The target was the bacterial tRNA-specific adenosine deaminase.

Target sequence: MAKWPVSPPMQRALELARAAAAVGEVPVGAVVTRGGAVVGEGHNLTRSTSDPTAHAEIVAIRRAAEALGDERLTGCDLHVTLEPCAMCAGAIAHARIARLYYGAPDPKGGAVDHGARVFAHPQCLHVPQVYPGMGEGEAAQLLRGFFAERR

Starting minibinder: QNIIMYQKGDKYYFEIGDNLVLIVDRKTKKAYVKEKNSSKVEELSKRERHIVRPYVSGASSEASEILLSQ

Predicted complex (target, then binder):
């Protein structure tokens, strides 16, 4: 059985997650691509900007929308190192992201395959295809190391 | 990740990492994976095509479109 190495966009998301850790942010990174090109990217900025909504996914989505000049990110892929929370899952749906790739599962705070399962809700009118597990080990290790250091 | 692309006949080949080769057939619109040193070739399901698309989309838009079409 083939084991998939970390894809180029997820490798970039992991680089961004490491950058977040280096400045004391929770190490989550996100990349939006269209046709293989990165059109928006970011990492967690909640502490740096005093903005509780500045999760990696939100930052990347906003930057992609600005770069494309379009509120609808139709045909775009989102690559994020951690399972999106309910807020970000809602933002992903509003952005009309076609495909979501996420790394590590988040049973406590994730809302895609755990918790609220936002995309399964009948009020969620646009649902991406979801592909978990890309770079999961590396993403989980980074989060574990970050929180261990803060004890 | 090292991704090396080459074409032979009707097929695109993507060497992914140290040991995987992704094969996209332009004629049949099917995709396959093998280990580099193995003769065992496995056809990718539709879900697997979407999982592997990020490896190829920066190198070949044609291969990327093929992976989504099936």
């Amino acid at each position: 059985m083939a084991k998939w190495p970390v894809s180029p966009p997820m490798q970039r998301a992991l680089e961004l997650a490491r950058a977040a850790a280096a400045v004391g942010e929770v190490p989550v990174g996100a990349v939006v691509t269209r046709g293989g090109a990165v059109v928006g990217e970011g990492h967690n900025l909640t502490r740096s900007t005093s903005d509780p909504t500045a999760h990696a996914e939100i930052v990347a989505i906003r930057r992609a929308a600005e770069a494309l000049g379009d509120e609808r990110l139709t045909g775009c892929d989102l690559h994020v190192t951690l399972e999106p929370c309910a807020m970000c899952a809602g933002a992903i749906a509003h952005a009309r992201i076609a495909r979501l790739y996420y790394g590590a599962p988040d049973p406590k705070g994730g809302a895609v395959d755990h918790g609220a399962r936002v995309f399964a809700h009948p009020q969620c009118l646009h649902v991406p295809q979801v592909y978990p597990g890309m770079g999961e080990g590396e993403a989980a290790q980074l989060l574990r190391g970050f929180f261990a250091e803060r004890r | 990740q090292n991704i090396i692309m080459y074409q032979k006949g009707d097929k695109y080949y993507f060497e992914i990492g140290d040991n995987l080769v992704l094969i996209v057939d332009r004629k049949t619109k099917k995709a396959y994976v093998k280990e580099k040193n193995s003769s065992k070739v496995e056809e990718l399901s539709k879900r697997e095509r979407h999982i592997v698309r990020p490896y190829v989309s920066g190198a070949s838009s044609e291969a990327s479109e093929i992976l989504l079409s099936q």

All structures and outcomes here were computed, so statements about binding are predictions with no measured affinity behind them.

## Candidate 1: H50→Y

H50, in the binder's first helix, lay against target Y131 and hydrogen-bonded to it and to Q129, while its backbone bonded to Y101. With tyrosine there, the design came out behind in the prediction, and the starting design remained the parent, the best so far. The complex could not be modelled reliably. A longer ring may have been unable to reproduce histidine's hydrogen bonds.

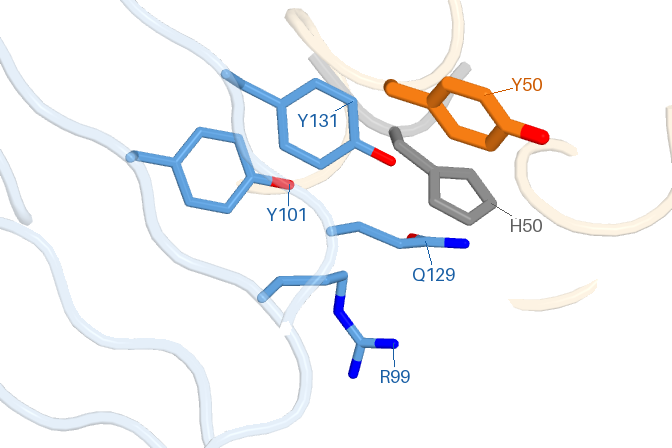
H50→Y beside target Y101, Q129 and Y131, with the old side chain gray, the new one orange and target residues blue. Each close-up shows one of several predicted models, with close polar atoms joined by dashes; a bond that most other predictions lack is treated as absent in the text.

## Candidate 2: Y55→H

Further along that helix, Y55 rested on target W4, P5 and S7 and hydrogen-bonded to the P5 backbone. The modelled interface improved greatly, and this became the parent. Histidine kept the bond and the P5 and S7 contacts, while binder L20 reached P5 and binder E48 reached W4. The smaller ring probably let the target's N-terminal loop settle more comfortably.

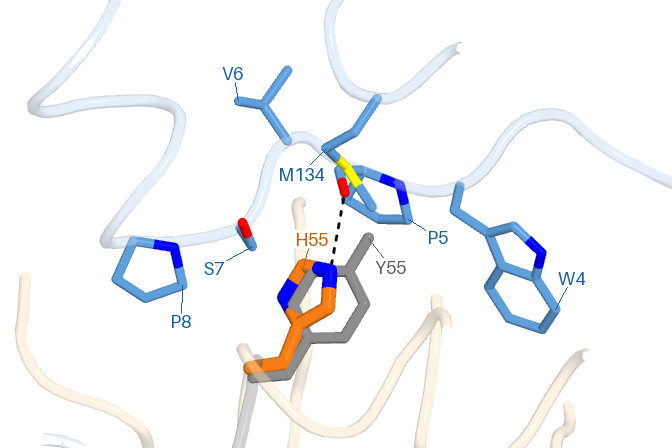
Y55→H with target W4, P5, S7 and nearby residues.

## Candidate 3: V33→K, L44→F, R53→M

Binder V33, in the fourth strand, and L44, in a loop, both touched target W4. R53, in the first helix, formed a salt bridge with target D77 but sat near the like-charged R99. The combination was inferior by the score and was dropped. K33 and F44 still met W4, whereas M53 only grazed D77, R99 and Y101. No single swap could be blamed.

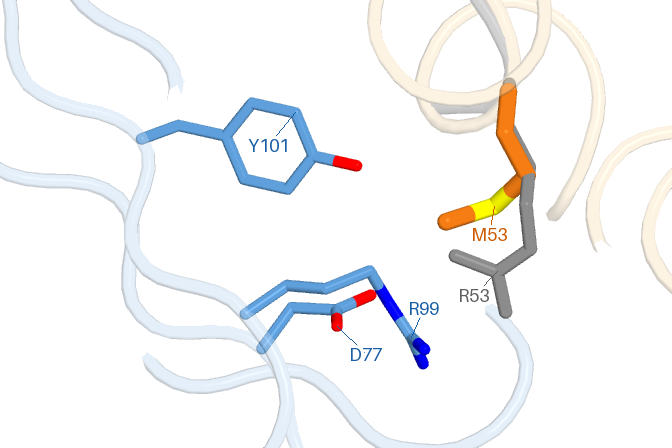
R53→M with target D77, R99 and Y101.

## Candidate 4: E48→R, H50→E, S57→R

In the binder's first helix, E48 touched target W4 and H50 bonded to Y101, Q129 and Y131. Loop residue S57 skimmed target G35 and G36. Together the swaps were predicted to be very harmful, and the parent stayed. No dependable binding arrangement emerged. Losing the histidine was a plausible cause, though the swaps could not be separated.

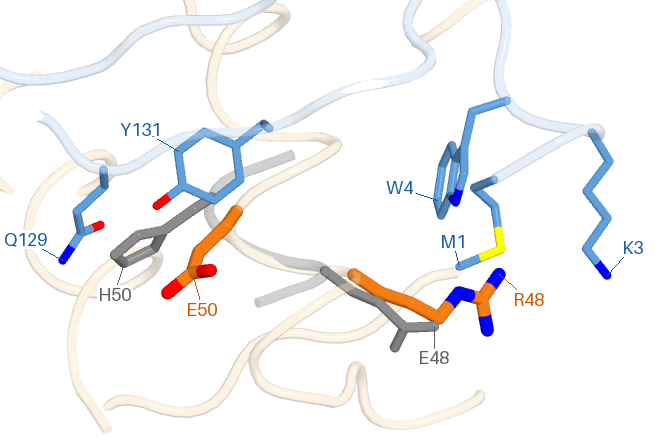
H50→E and E48→R with target M1, W4, Q129 and Y131.

## Candidate 5: S57→A

The binder's S57 had only marginal contact with target G35 and G36. Alanine was predicted to be harmless but no better, so it was not kept. It brushed the same glycines, suggesting that the serine hydroxyl contributed little.

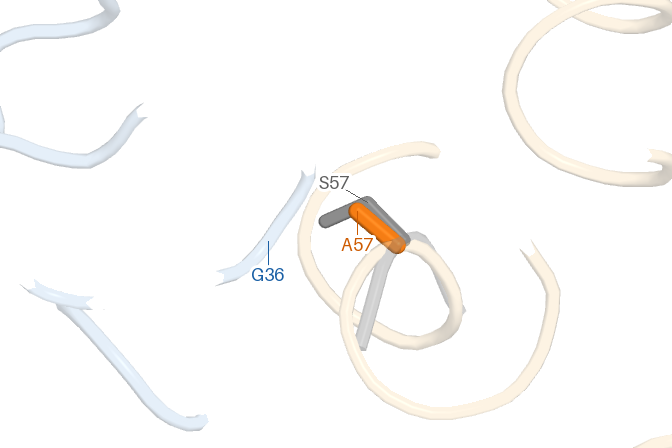
S57→A next to target G36.

## Candidate 6: E42→W

E42 sat in a binder loop without consistently touching the target. The modelled interface deteriorated, and the swap was discarded. Tryptophan found no lasting partner either. Elsewhere, binder I51 gained target M134 and binder L68 lost target R99, shifts that did not clearly explain the result.

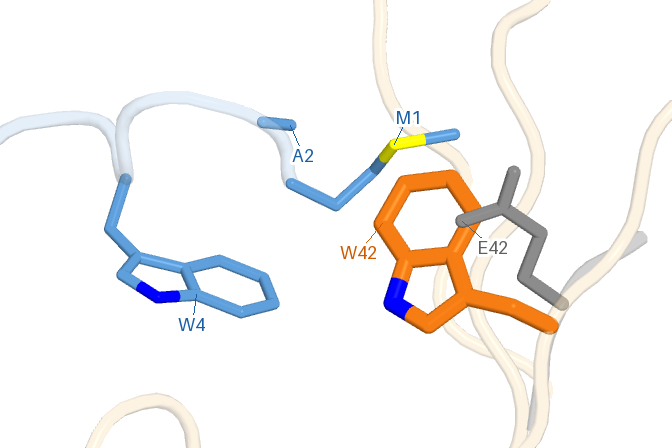
E42→W with target M1, A2 and W4.

## Candidate 7: I51→L

I51, in the binder's first helix, touched both target W4 and Y131. Leucine came out far behind in the prediction and was rejected. It kept W4 but exchanged Y131 for M134, and binder L20 and E48 lost target P5 and W4, respectively. Since the two side chains are equally large and hydrophobic, isoleucine's shape was probably what suited the site.

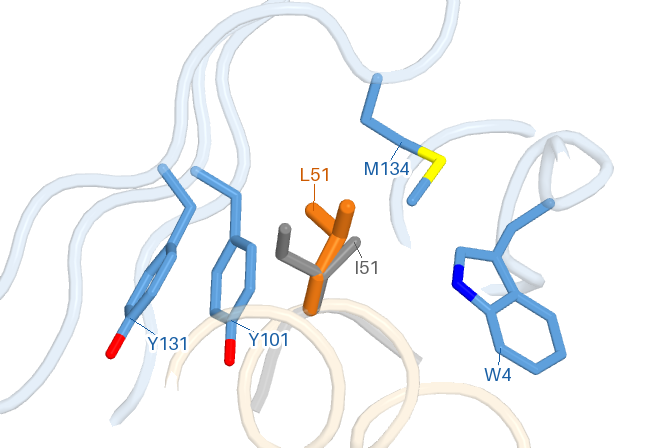
I51→L among target W4, Y101, Y131 and M134.

## Candidate 8: E48→R

The binder's E48 lay against target W4. This charge reversal was inferior by the score, leaving the parent in place. Arginine merely brushed target M1. Despite some new contacts nearby, binder L44 and I51 left W4, and binder R47 lost its bond to the target's V130 backbone. The longer, positive side chain may have disturbed the seating of the helix.

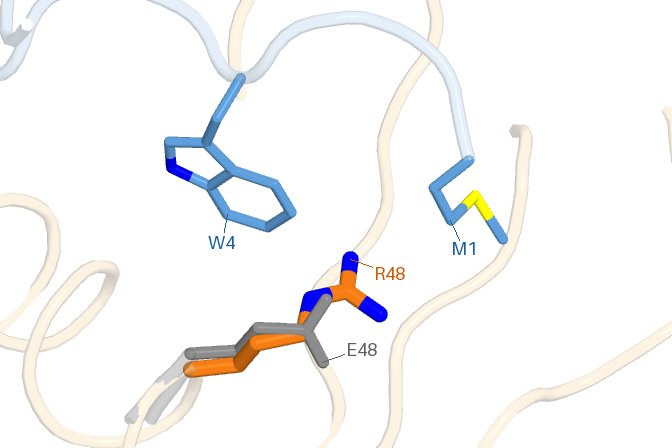
E48→R with target M1 and W4.

## Candidate 9: V33→W

V33 supported target W4 from the binder's fourth strand. The prediction was about level with the parent, which was retained. Tryptophan reached target M1 and A2 as well as W4, but binder L44 and E48 lost W4. The extra bulk seemed to redistribute contacts without a net benefit.

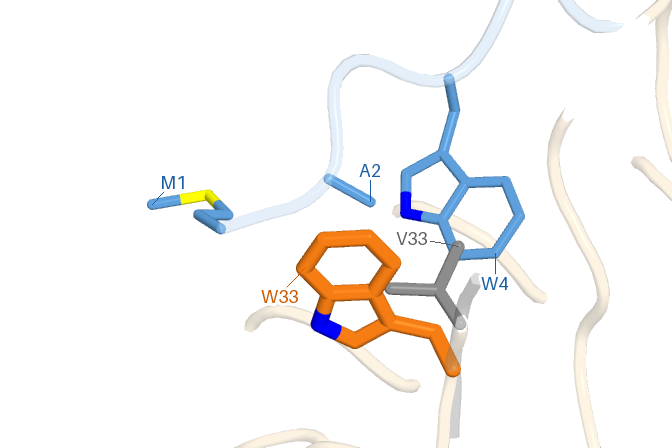
V33→W against target M1, A2 and W4.

## Candidate 10: V33→I

The same binder valine, touching target W4, was lengthened by one carbon. The score hardly moved, and valine stayed. Isoleucine also met W4, so this position appeared to tolerate hydrophobic side chains of quite different sizes.

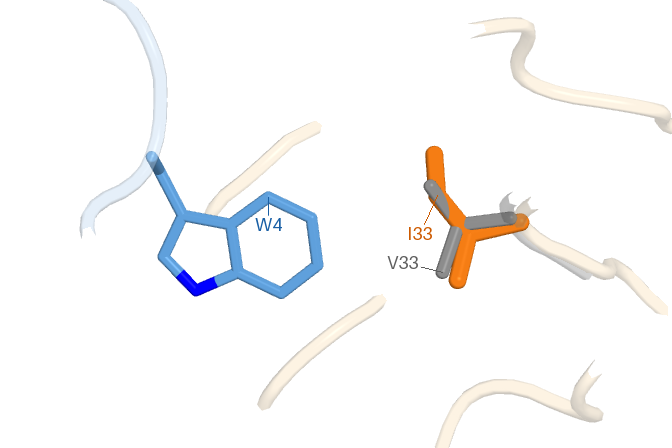
V33→I beside target W4.

## Candidate 11: I51→T

Binder I51 spanned target W4 and Y131. Threonine was predicted to be harmful and was not adopted. It made only faint contact with those residues and with target M1, Y101 and M134. Although branched like isoleucine, it was probably too short and polar for this hydrophobic patch.

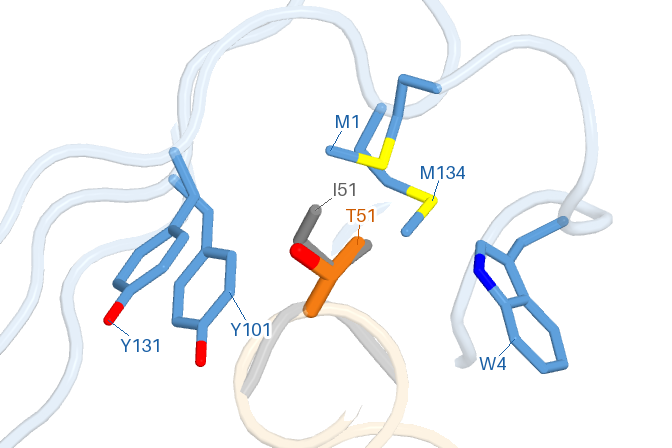
I51→T with target M1, W4, Y101, Y131 and M134.

## Candidate 12: R53→Y

Binder R53 paired with target D77 while lying close to the positive R99. Tyrosine was superior by the score and gave the new parent. It only skimmed target G35, D77, R99 and Y101, so removing repulsion from R99 may have outweighed the lost salt bridge. Methionine had also removed the charge in candidate 3, but the accompanying swaps obscured its effect.

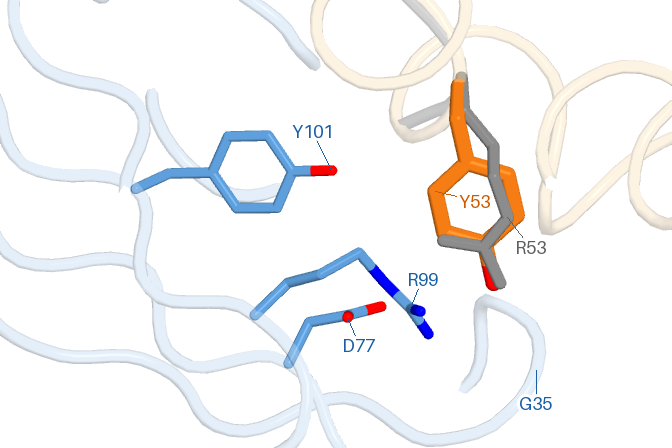
R53→Y with target G35, D77, R99 and Y101.

## Candidate 13: H50→F, V52→P, P54→E

These swaps all fell in the binder's first helix. H50 bonded to target Y101 and Y131, V52 touched W4, and P54 nestled among P9, H79 and Y101. The design fell far behind in the prediction and was dropped. Its placement on the target was too uncertain to read contacts from. Lost hydrogen bonding, a helix-disrupting proline at 52 or a charge in the pocket at 54 could each have contributed.

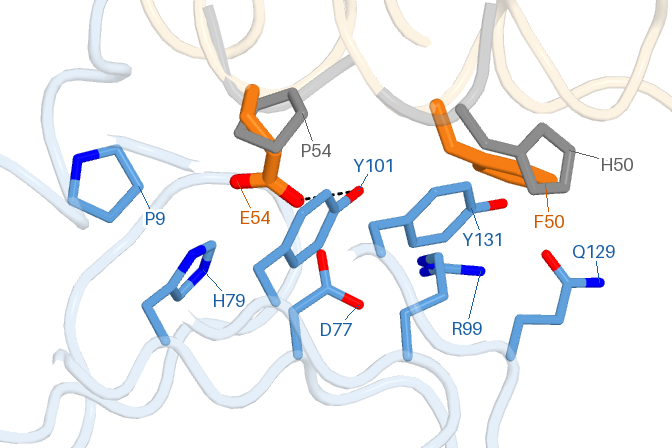
P54→E and H50→F with target P9, H79, Y101, Y131 and their neighbours.

## Candidate 14: R47→Q

R47, early in the binder's first helix, lay along target Y131 and hydrogen-bonded to the V130 backbone. The modelled interface deteriorated with glutamine, so arginine stayed. Q47 kept the Y131 contact but lost the bond, probably because it lacked arginine's reach.

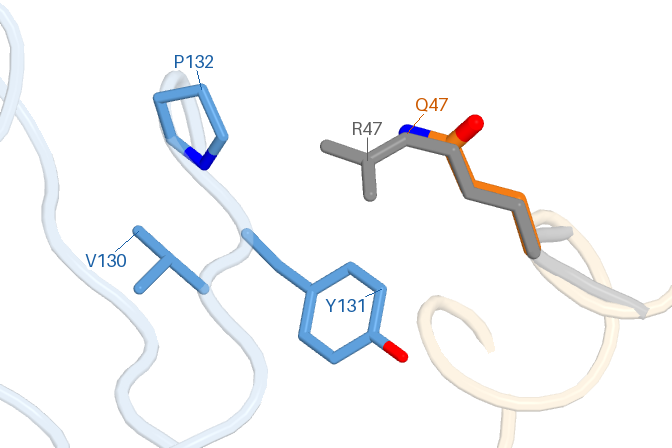
R47→Q with target V130, Y131 and P132.

## Candidate 15: K46→E, S57→A, A59→L

Neither K46, in the binder's first helix, nor A59, in a loop, had a lasting target contact, and S57 grazed target G35 and G36. The set came out ahead in the prediction and became the parent. E46 lightly touched target Q129, A57 stayed by the glycines, and L59 found no steady partner. Around target W4, binder I16 and L22 moved into contact as E48 and I51 withdrew. S57→A had been neutral on an earlier parent, but the contacts did not reveal which swap helped.

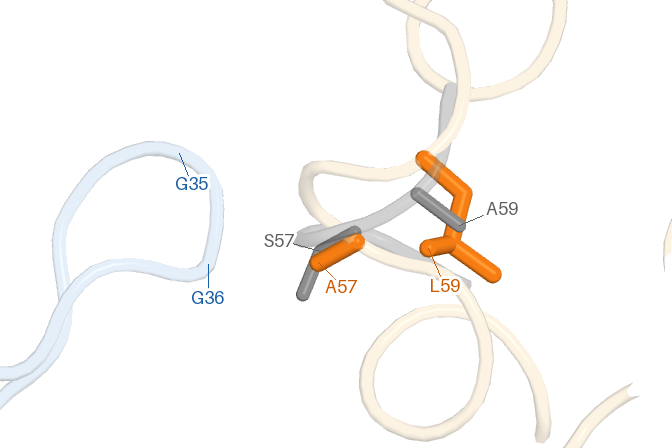
S57→A and A59→L with target G35 and G36.

## Candidate 16: H50→F, I51→V, Y53→R

In the binder's first helix, H50 bonded to target Y101, Q129 and Y131, I51 touched Y131, and Y53 skimmed the area around D77 and R99. This set was far inferior by the score and was discarded. F50 kept the backbone bond to Y101 but could not make side-chain hydrogen bonds. V51 touched W4 instead of Y131, R53 again put positive charge beside R99, and binder R47 lost both V130 and Y131. A poorer hold around Y131 was a likely cause, though no swap was isolated.

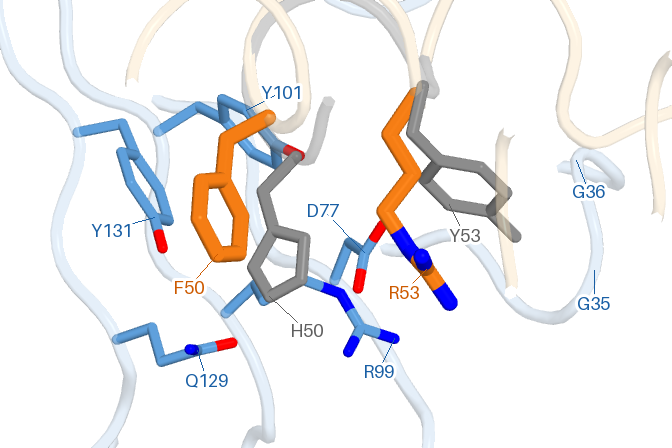
H50→F and Y53→R with target D77, R99, Y101, Q129, Y131 and nearby residues.

## The best design

Candidate 15 was the best overall, carrying Y55→H, R53→Y, K46→E, S57→A and A59→L. It was far superior to the start by the score, and its interface was predicted with confidence.

Final sequence: QNIIMYQKGDKYYFEIGDNLVLIVDRKTKKAYVKEKNSSKVEELSERERHIVYPHVAGLSSEASEILLSQ

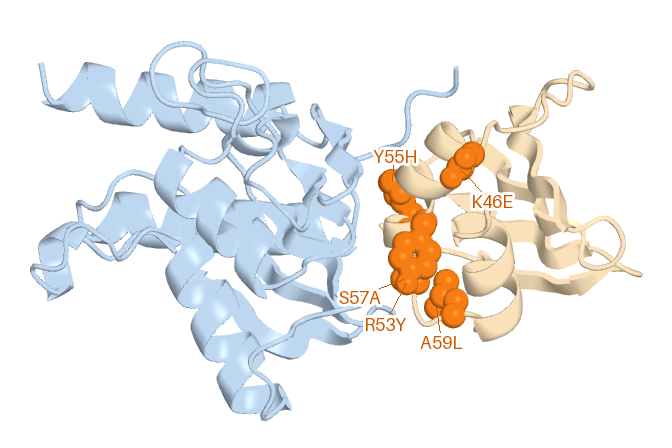
The whole final complex, with the target pale blue, the binder pale orange and side chains that differ from the start as orange spheres.

## What the target wants

The predictions favored a binder whose first helix engaged both the target's strands around Y101 and Y131 and its N-terminal loop. On the strand side, they favored histidine at binder position 50 for hydrogen bonds to Q129 and Y131, arginine at 47 to reach the V130 backbone, and isoleucine at 51 against Y131. Binder P54 sat among target P9, H79 and Y101, though it was never swapped alone. Near target R99, neutral tyrosine at 53 was preferred to arginine, even at the cost of a salt bridge.

At the N-terminal loop, the largest predicted gain came from histidine at binder position 55, a compact ring that still bonded to the target's P5 backbone. Binder I16, L20, L22, V33 and V52 gave target W4 a hydrophobic surround, and extra bulk at 33 brought no advantage.

The predictions argued against replacing binder H50, since every design that did so fared worse. They also disfavored leucine or threonine at 51, glutamine at 47, arginine at 48 and tryptophan at 42.